Q: How can a small protein grip a surface where oily and aromatic side chains lie among charges of both signs? That is the problem posed by this site on a nitrogen-fixing NifU domain protein from Candidatus Parvarchaeota.

The target sequence is: MEDDKFYELVELYRNPEHYGKLSKYNYSENGYSPSCGDKFSVYLDVENGIVKDASFDGKGCVISTVSLSKLCSFLIGKPLKEIEKMELKDVESLLGIEDISISRVKCATVGLDAVKKVYKEVKGS

The starting binder, a 66-residue minibinder, is: SRKELEKFFDRIGRKKFSEKTYKKAKSIYEKHRLKIVSPIDIIDLLPMAERYPEEETLKRIERLLQ

Predicted complex (target, then binder):
Amino acid sequence: MEDDKFYELVELYRNPEHYGKLSKYNYSENGYSPSCGDKFSVYLDVENGIVKDASFDGKGCVISTVSLSKLCSFLIGKPLKEIEKMELKDVESLLGIEDISISRVKCATVGLDAVKKVYKEVKGS
Amino acid sequence: SRKELEKFFDRIGRKKFSEKTYKKAKSIYEKHRLKIVSPIDIIDLLPMAERYPEEETLKRIERLLQ
Repeated sequence: MEDDKFYELVELYRNPEHYGKLSKYNYSENGYSPSCGDKFSVYLDVENGIVKDASFDGKGCVISTVSLSKLCSFLIGKPLKEIEKMELKDVESLLGIEDISISRVKCATVGLDAVKKVYKEVKGS
Repeated sequence: SRKELEKFFDRIGRKKFSEKTYKKAKSIYEKHRLKIVSPIDIIDLLPMAERYPEEETLKRIERLLQ
């Protein structure tokens, strides 16, 4: 049911997967959303273009927290370059939510934008 | 609809949050006539009300609802 999806999001907000600074990582970036005061850092262990591990820490709203958690889960085991063409629709798909309002777009994409910055660093190396 | 959103507010507020948090969030919603348009807005308001004093909760939720 529709309610069950939202109950799941609250549980993930309270206990997100991949929360906490990695003990081993080679890239990190910050994400900020001034509209809701979200402040996050993402941590990636990238080897030969593959994301071996990913995590985040910080504080924010439900959408930003759960989107970061889901993004980390998605990336682990995949080429980092997959982030290059990811957009809001892909984040909505990870969340299982449609039609995120324009006012919430920056919350939903704070993690995506941070990881894209990591990709630019990796690519420029 | 607004009526369906308010019913959802009551269901999730009572099921997933303390009575104190639920009452606080509902009071903020009603007192300030917040324009909740989706279930997502509700699941942001409730944790904010749990975590922050009323004034801070209001500031945060109003920025999200713009």

A: It has to bury nonpolar surface while finding partners for nearby charges. All structures and binding outcomes here are computed, not measured. Each mutant is built on, and compared with, the best design so far, and its edits are dropped unless stated otherwise.

Q: Would R11Q, in the binder's first helix, make a stronger or weaker candidate?

A: Much weaker, by prediction. R11 forms a salt bridge with target D3, which neutral glutamine only grazes. Losing that charge pair is the likely cost.

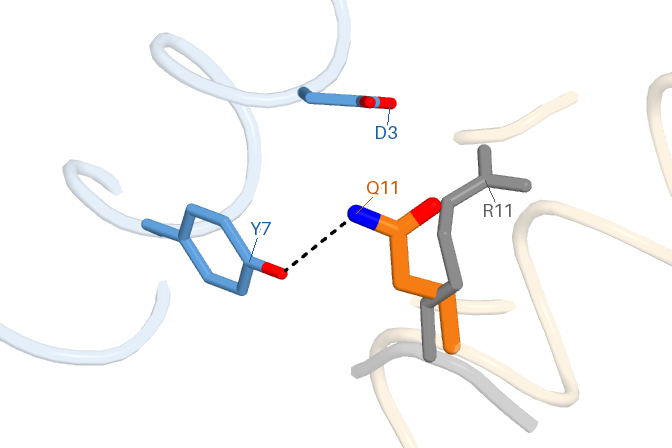
R11Q near target D3 and Y7, with the old side chain gray, the new one orange and target residues blue. Here and below, any dashes link polar atoms that lie close in one sampled model; only those that persist from model to model count as bonds in the text.

Q: Does the mutant with P39R and P47L, both in helix 3, bind more tightly?

A: Yes, in the model. R39 keeps proline's contact with target F6 and adds a salt bridge to E2. L47 still lies against target Y13 and now reaches V62, covering more nonpolar surface. Either edit could be responsible, and both carry forward.

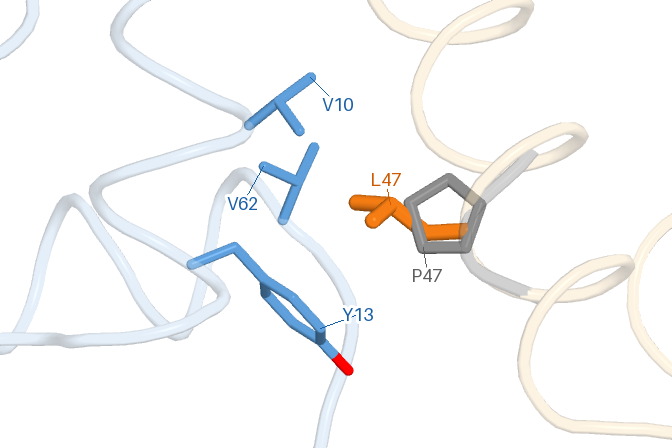
P47L with target V10, Y13 and V62.

Q: After I43K, in the same helix, is binding more or less avid?

A: Far less, as predicted. I43 nestles among target F6, V10 and V62, while lysine cannot be placed reliably. Burying a charge in that oily patch is probably expensive.

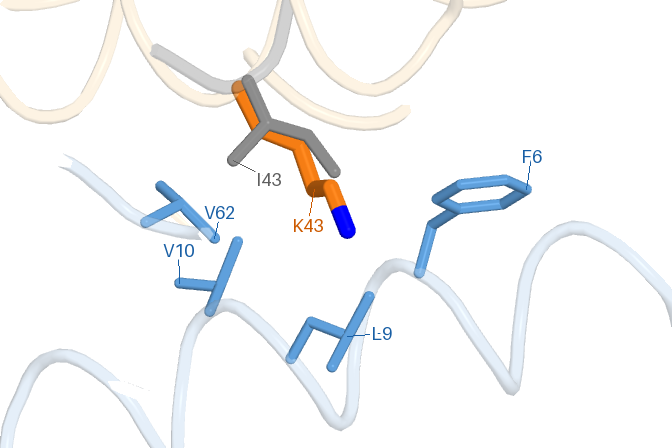
I43K with target F6, L9, V10 and V62.

Q: Is it true that M48W, further along helix 3, leaves binding unaffected?

A: No, predicted binding rises, and the edit is kept. Methionine has no lasting contact. Tryptophan rests on target C61 and hydrogen-bonds to the G60 backbone, so a broad ring bearing an NH seems to suit this loop.

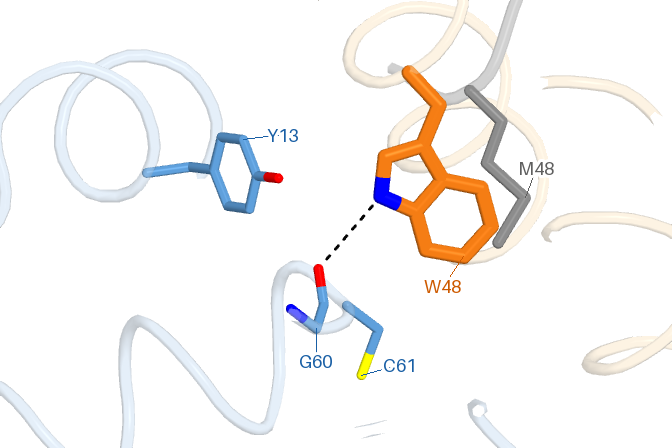
M48W with target Y13, G60 and C61.

Q: Would K16R, F17Y, R39G and L47Q together be stronger or weaker?

A: Weaker, the prediction says. R16 retains the salt bridge to target E11, and Y17 stays on V10. But G39 gives up the bridges to target E2 and D3 and most contact with F6, and polar Q47 loses V62. These losses are plausible causes, though none is isolated.

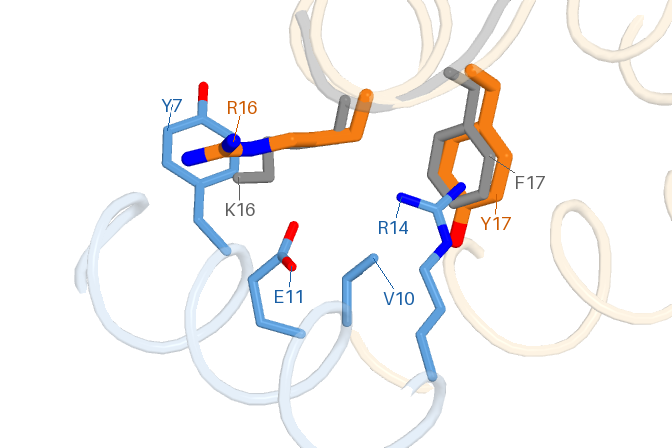
K16R and F17Y with target Y7, V10, E11 and R14.

Q: Does E62K, in helix 4, tighten binding?

A: No, modelled binding is about as tight as before. Neither side chain holds a contact with the target, which may be why reversing the charge matters so little.

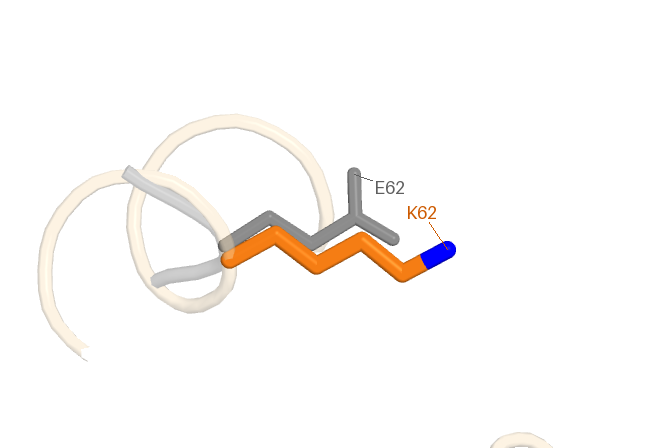
E62K, with no target residue close enough to draw.

Q: With R11E and L47A, is binding more or less avid?

A: Less, by prediction. E11 on the binder puts a negative charge beside target D3 in place of a salt bridge, and short A47 touches target Y13 but misses V62. The contacts don't explain why this costs less than R11Q did.

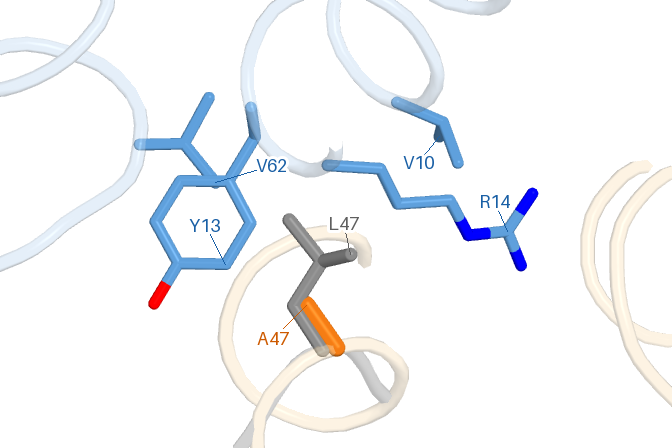
L47A with target V10, Y13, R14 and V62.

Q: Do F17A, in the loop after helix 1, and L47V leave binding unaffected?

A: No, computed binding drops. Alanine loses the ring's contact with target V10 and merely brushes R14. Valine keeps target Y13 and V62 and adds V10. That points toward the missing ring, though valine may also fit less well.

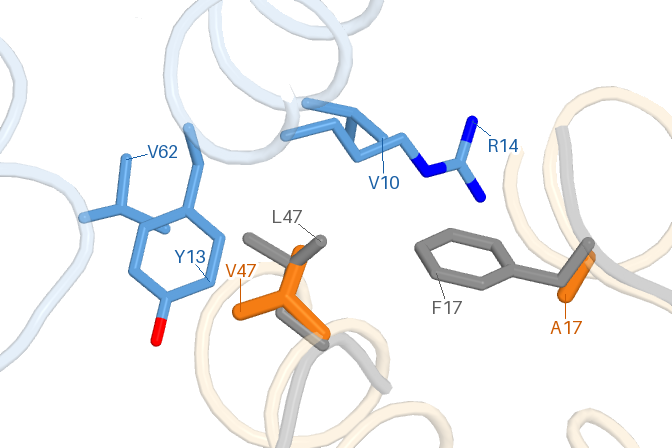
L47V and F17A with target V10, Y13, R14 and V62.

Q: Would I12V, V37K, R39P and L58R make a stronger or weaker candidate?

A: Stronger, in the prediction, and all four carry forward. V12 touches target Y7 as isoleucine did, and positions 37 and 58 have no steady contact before or after. The restored P39 stays on target F6 but gives up the bridges to E2 and D3, so those appear dispensable. The contacts don't account for the gain.

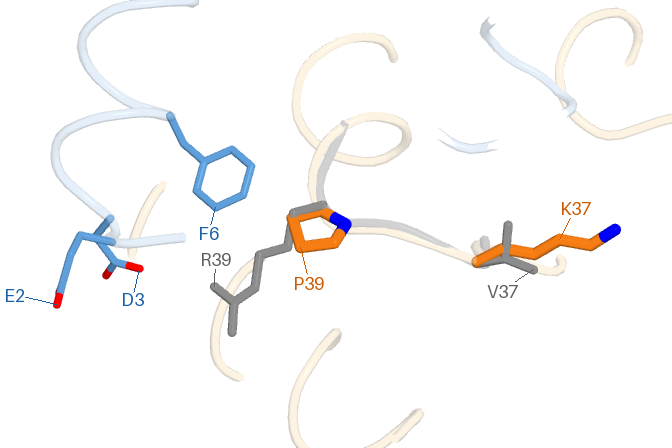
R39P and V37K with target E2, D3 and F6.

Q: Does L47F alone bind more tightly?

A: No, less tightly in the model. Phenylalanine keeps leucine's contacts with target V10, Y13 and V62 and adds R14. However, binder W48 leaves target C61, and binder R63 loses its hydrogen bond to target Y32. The larger ring may nudge the binder out of place.

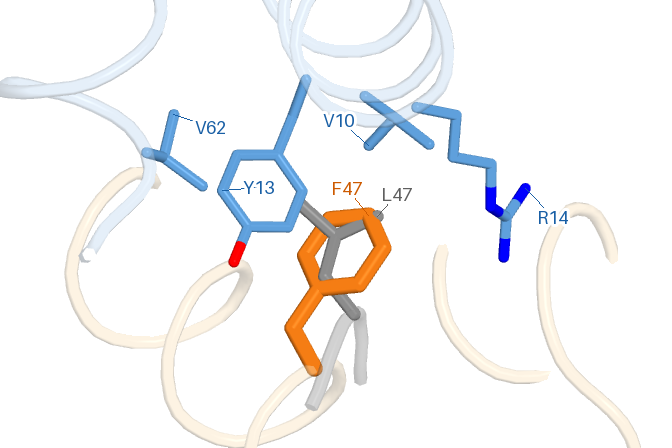
L47F with target V10, Y13, R14 and V62.

Q: After R11N, L47M, W48L and R63S, is binding more or less avid?

A: Much less, as computed. N11 loses the bridge to target D3, M47 trades V62 for R14, and L48 lets go of G60 and C61. In helix 4, S63 lacks arginine's hydrogen bonds to target Y32 and the P34 backbone. With so many losses, no single edit can be blamed.

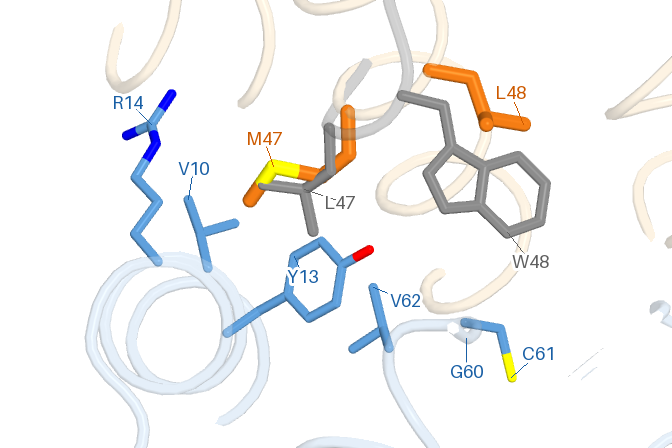
L47M and W48L with target V10, Y13, R14, G60, C61 and V62.

Q: Is binding unaffected by K16M, D44E, L47F and W48D?

A: No, it is predicted to fall sharply. Uncharged M16 cannot keep the salt bridge to target E11, and D48 loses G60 and C61. F47 again reaches target R14, while E44 preserves aspartate's bonds to R104 and the V62 backbone. Several costs probably add up.

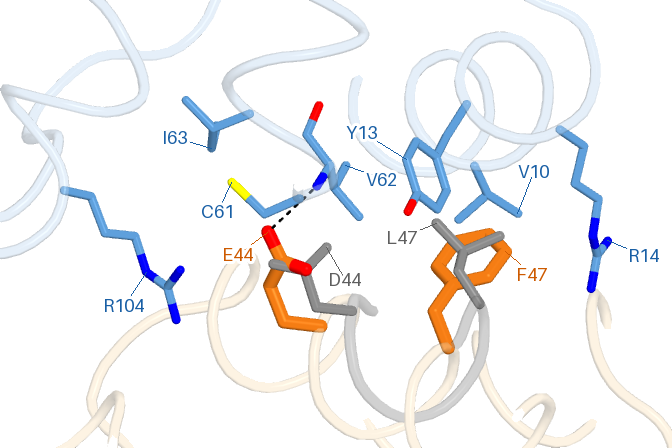
D44E and L47F with target V10, Y13, R14, C61, V62, I63 and R104.

Q: Would W48D by itself be stronger or weaker?

A: Weaker, by prediction. Aspartate offers neither the ring that covers target G60 and C61 nor the NH that bonds to the G60 backbone. Binder R63 also loses its hydrogen bonds. The drop is smaller than in the previous mutant, suggesting the other edits there contributed.

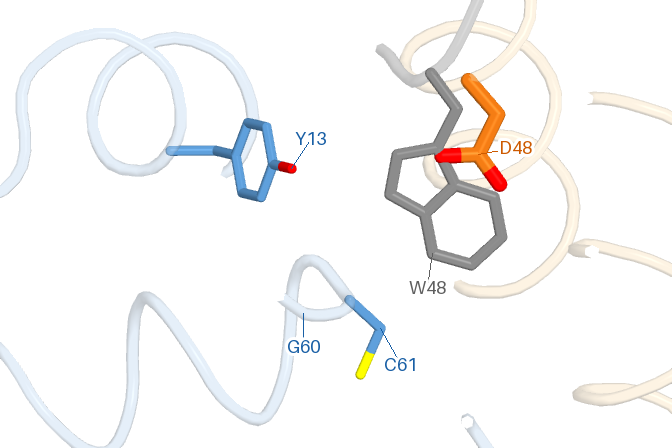
W48D with target Y13, G60 and C61.

Q: Does the mutant with F8R in helix 1 and R60E in helix 4 bind more tightly?

A: No, far less tightly in the model. R8 stays on target F6 and gains bonds to D3 and the M1 backbone, and E60 turns repulsion from target K59 into a salt bridge. Yet an aromatic ring is gone, and binder R63 loses target Y32, P34 and G37. Exposed charge pairs may be poor compensation.

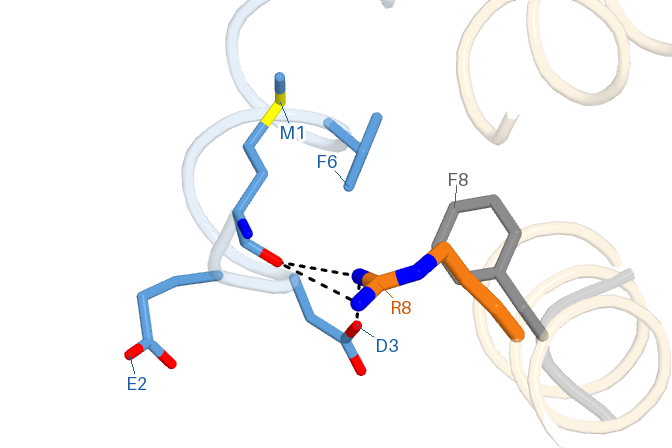
F8R with target M1, E2, D3 and F6.

Q: With K15I, D44E, L47F and Y52A, is binding more or less avid?

A: Less, as predicted. I15 still touches target Y7, E44 keeps aspartate's partners, and A52 gives up only faint contacts with Y13 and K59. F47 reaches target R14, while binder I40 loses R104. L47F is unfavorable alone and could explain the drop.

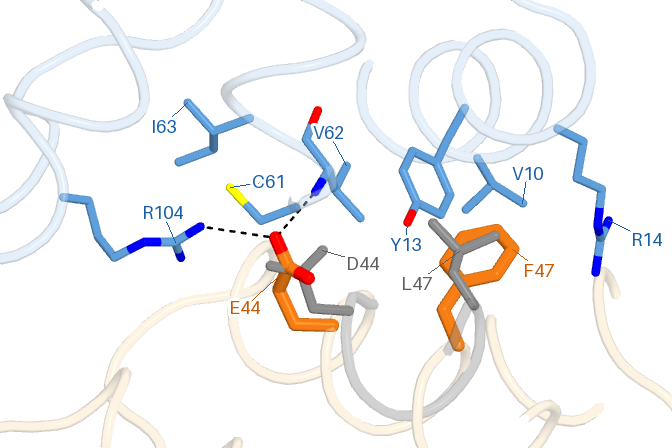
D44E and L47F with target V10, Y13, R14, C61, V62, I63 and R104.

Q: Do K15I, L47I, R63L and L64E leave binding unaffected?

A: No, computed binding falls. I15 keeps target Y7, but I47 loses V10. L63 swaps the hydrogen bonds to target Y32 and P34 for contact with C36. E64 leaves target C36 and gains a bridge to R104 and a backbone bond to S35, which apparently do not offset the losses.

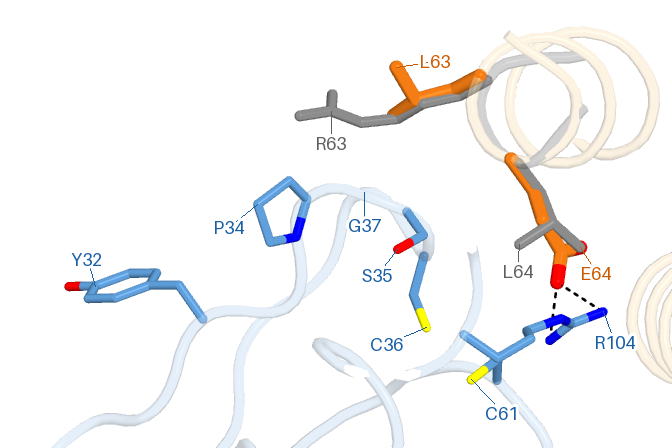
R63L and L64E with target Y32, P34, S35, C36, G37, C61 and R104.

Q: Would F17W and I40R make a stronger or weaker candidate?

A: Far weaker, by prediction. W17 stays on target V10, though neighboring binder K16 loses its bridge to E11. In helix 3, R40 leaves target F6 and brings a positive charge near oily I63 and I97 and positive R104. Either edit could be at fault.

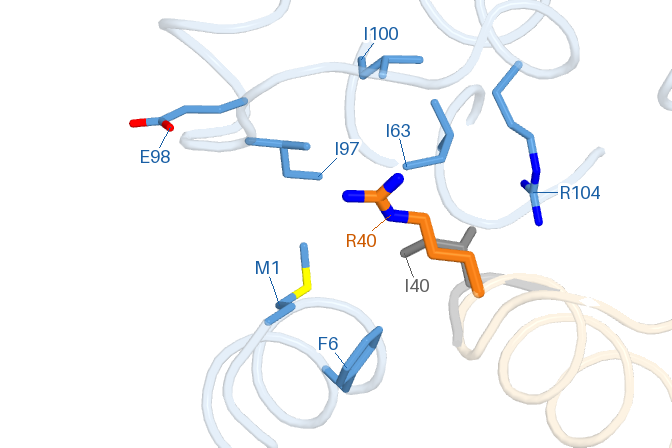
I40R with target M1, F6, I63, I97, E98, I100 and R104.

Q: Does the mutant with F8Y, P39W, L47Y and Y52W bind more tightly?

A: No, much less tightly in the model. Y8 keeps target D3 and F6, and W52 only skims K59. W39 leaves target F6 for M1, L9 and I97, while Y47 trades V10 and V62 for R14. The added bulk may disturb the close fit of helix 3.

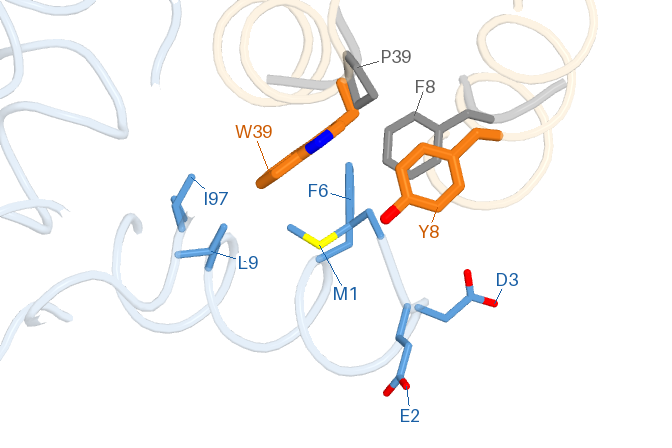
F8Y and P39W with target M1, E2, D3, F6, L9 and I97.

Q: Which design is best overall?

A: The one carrying I12V, V37K, P47L, M48W and L58R. It is predicted to bind far better than the start, with a confidently modelled interface.

Its sequence is: SRKELEKFFDRVGRKKFSEKTYKKAKSIYEKHRLKIKSPIDIIDLLLWAERYPEEETRKRIERLLQ

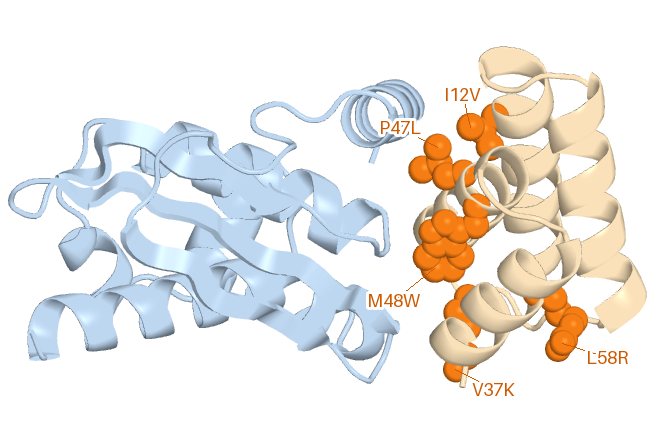
The final complex, with the target pale blue, the binder pale orange and side chains that differ from the start as orange spheres.

Q: What does this target want from a binder?

A: The predictions favor a nonpolar center on helix 3: I43 against target F6, V10 and V62, leucine at 47 against V10, Y13 and V62, and tryptophan at 48 over G60 and C61. They also favor a positive side chain at 11 facing target D3.

With less direct support, they favor keeping binder F8, F17 and I40 on the nonpolar surface, K16 paired with target E11, and R63 bonded to target Y32 and P34. Binder D41 and D44 meet target R104, and E50 meets R14, though their value is not isolated.

They disfavor charge at 43, aspartate at 48 and an aromatic ring at 47. Extra salt bridges do not appear to make up for lost packing and hydrogen bonds.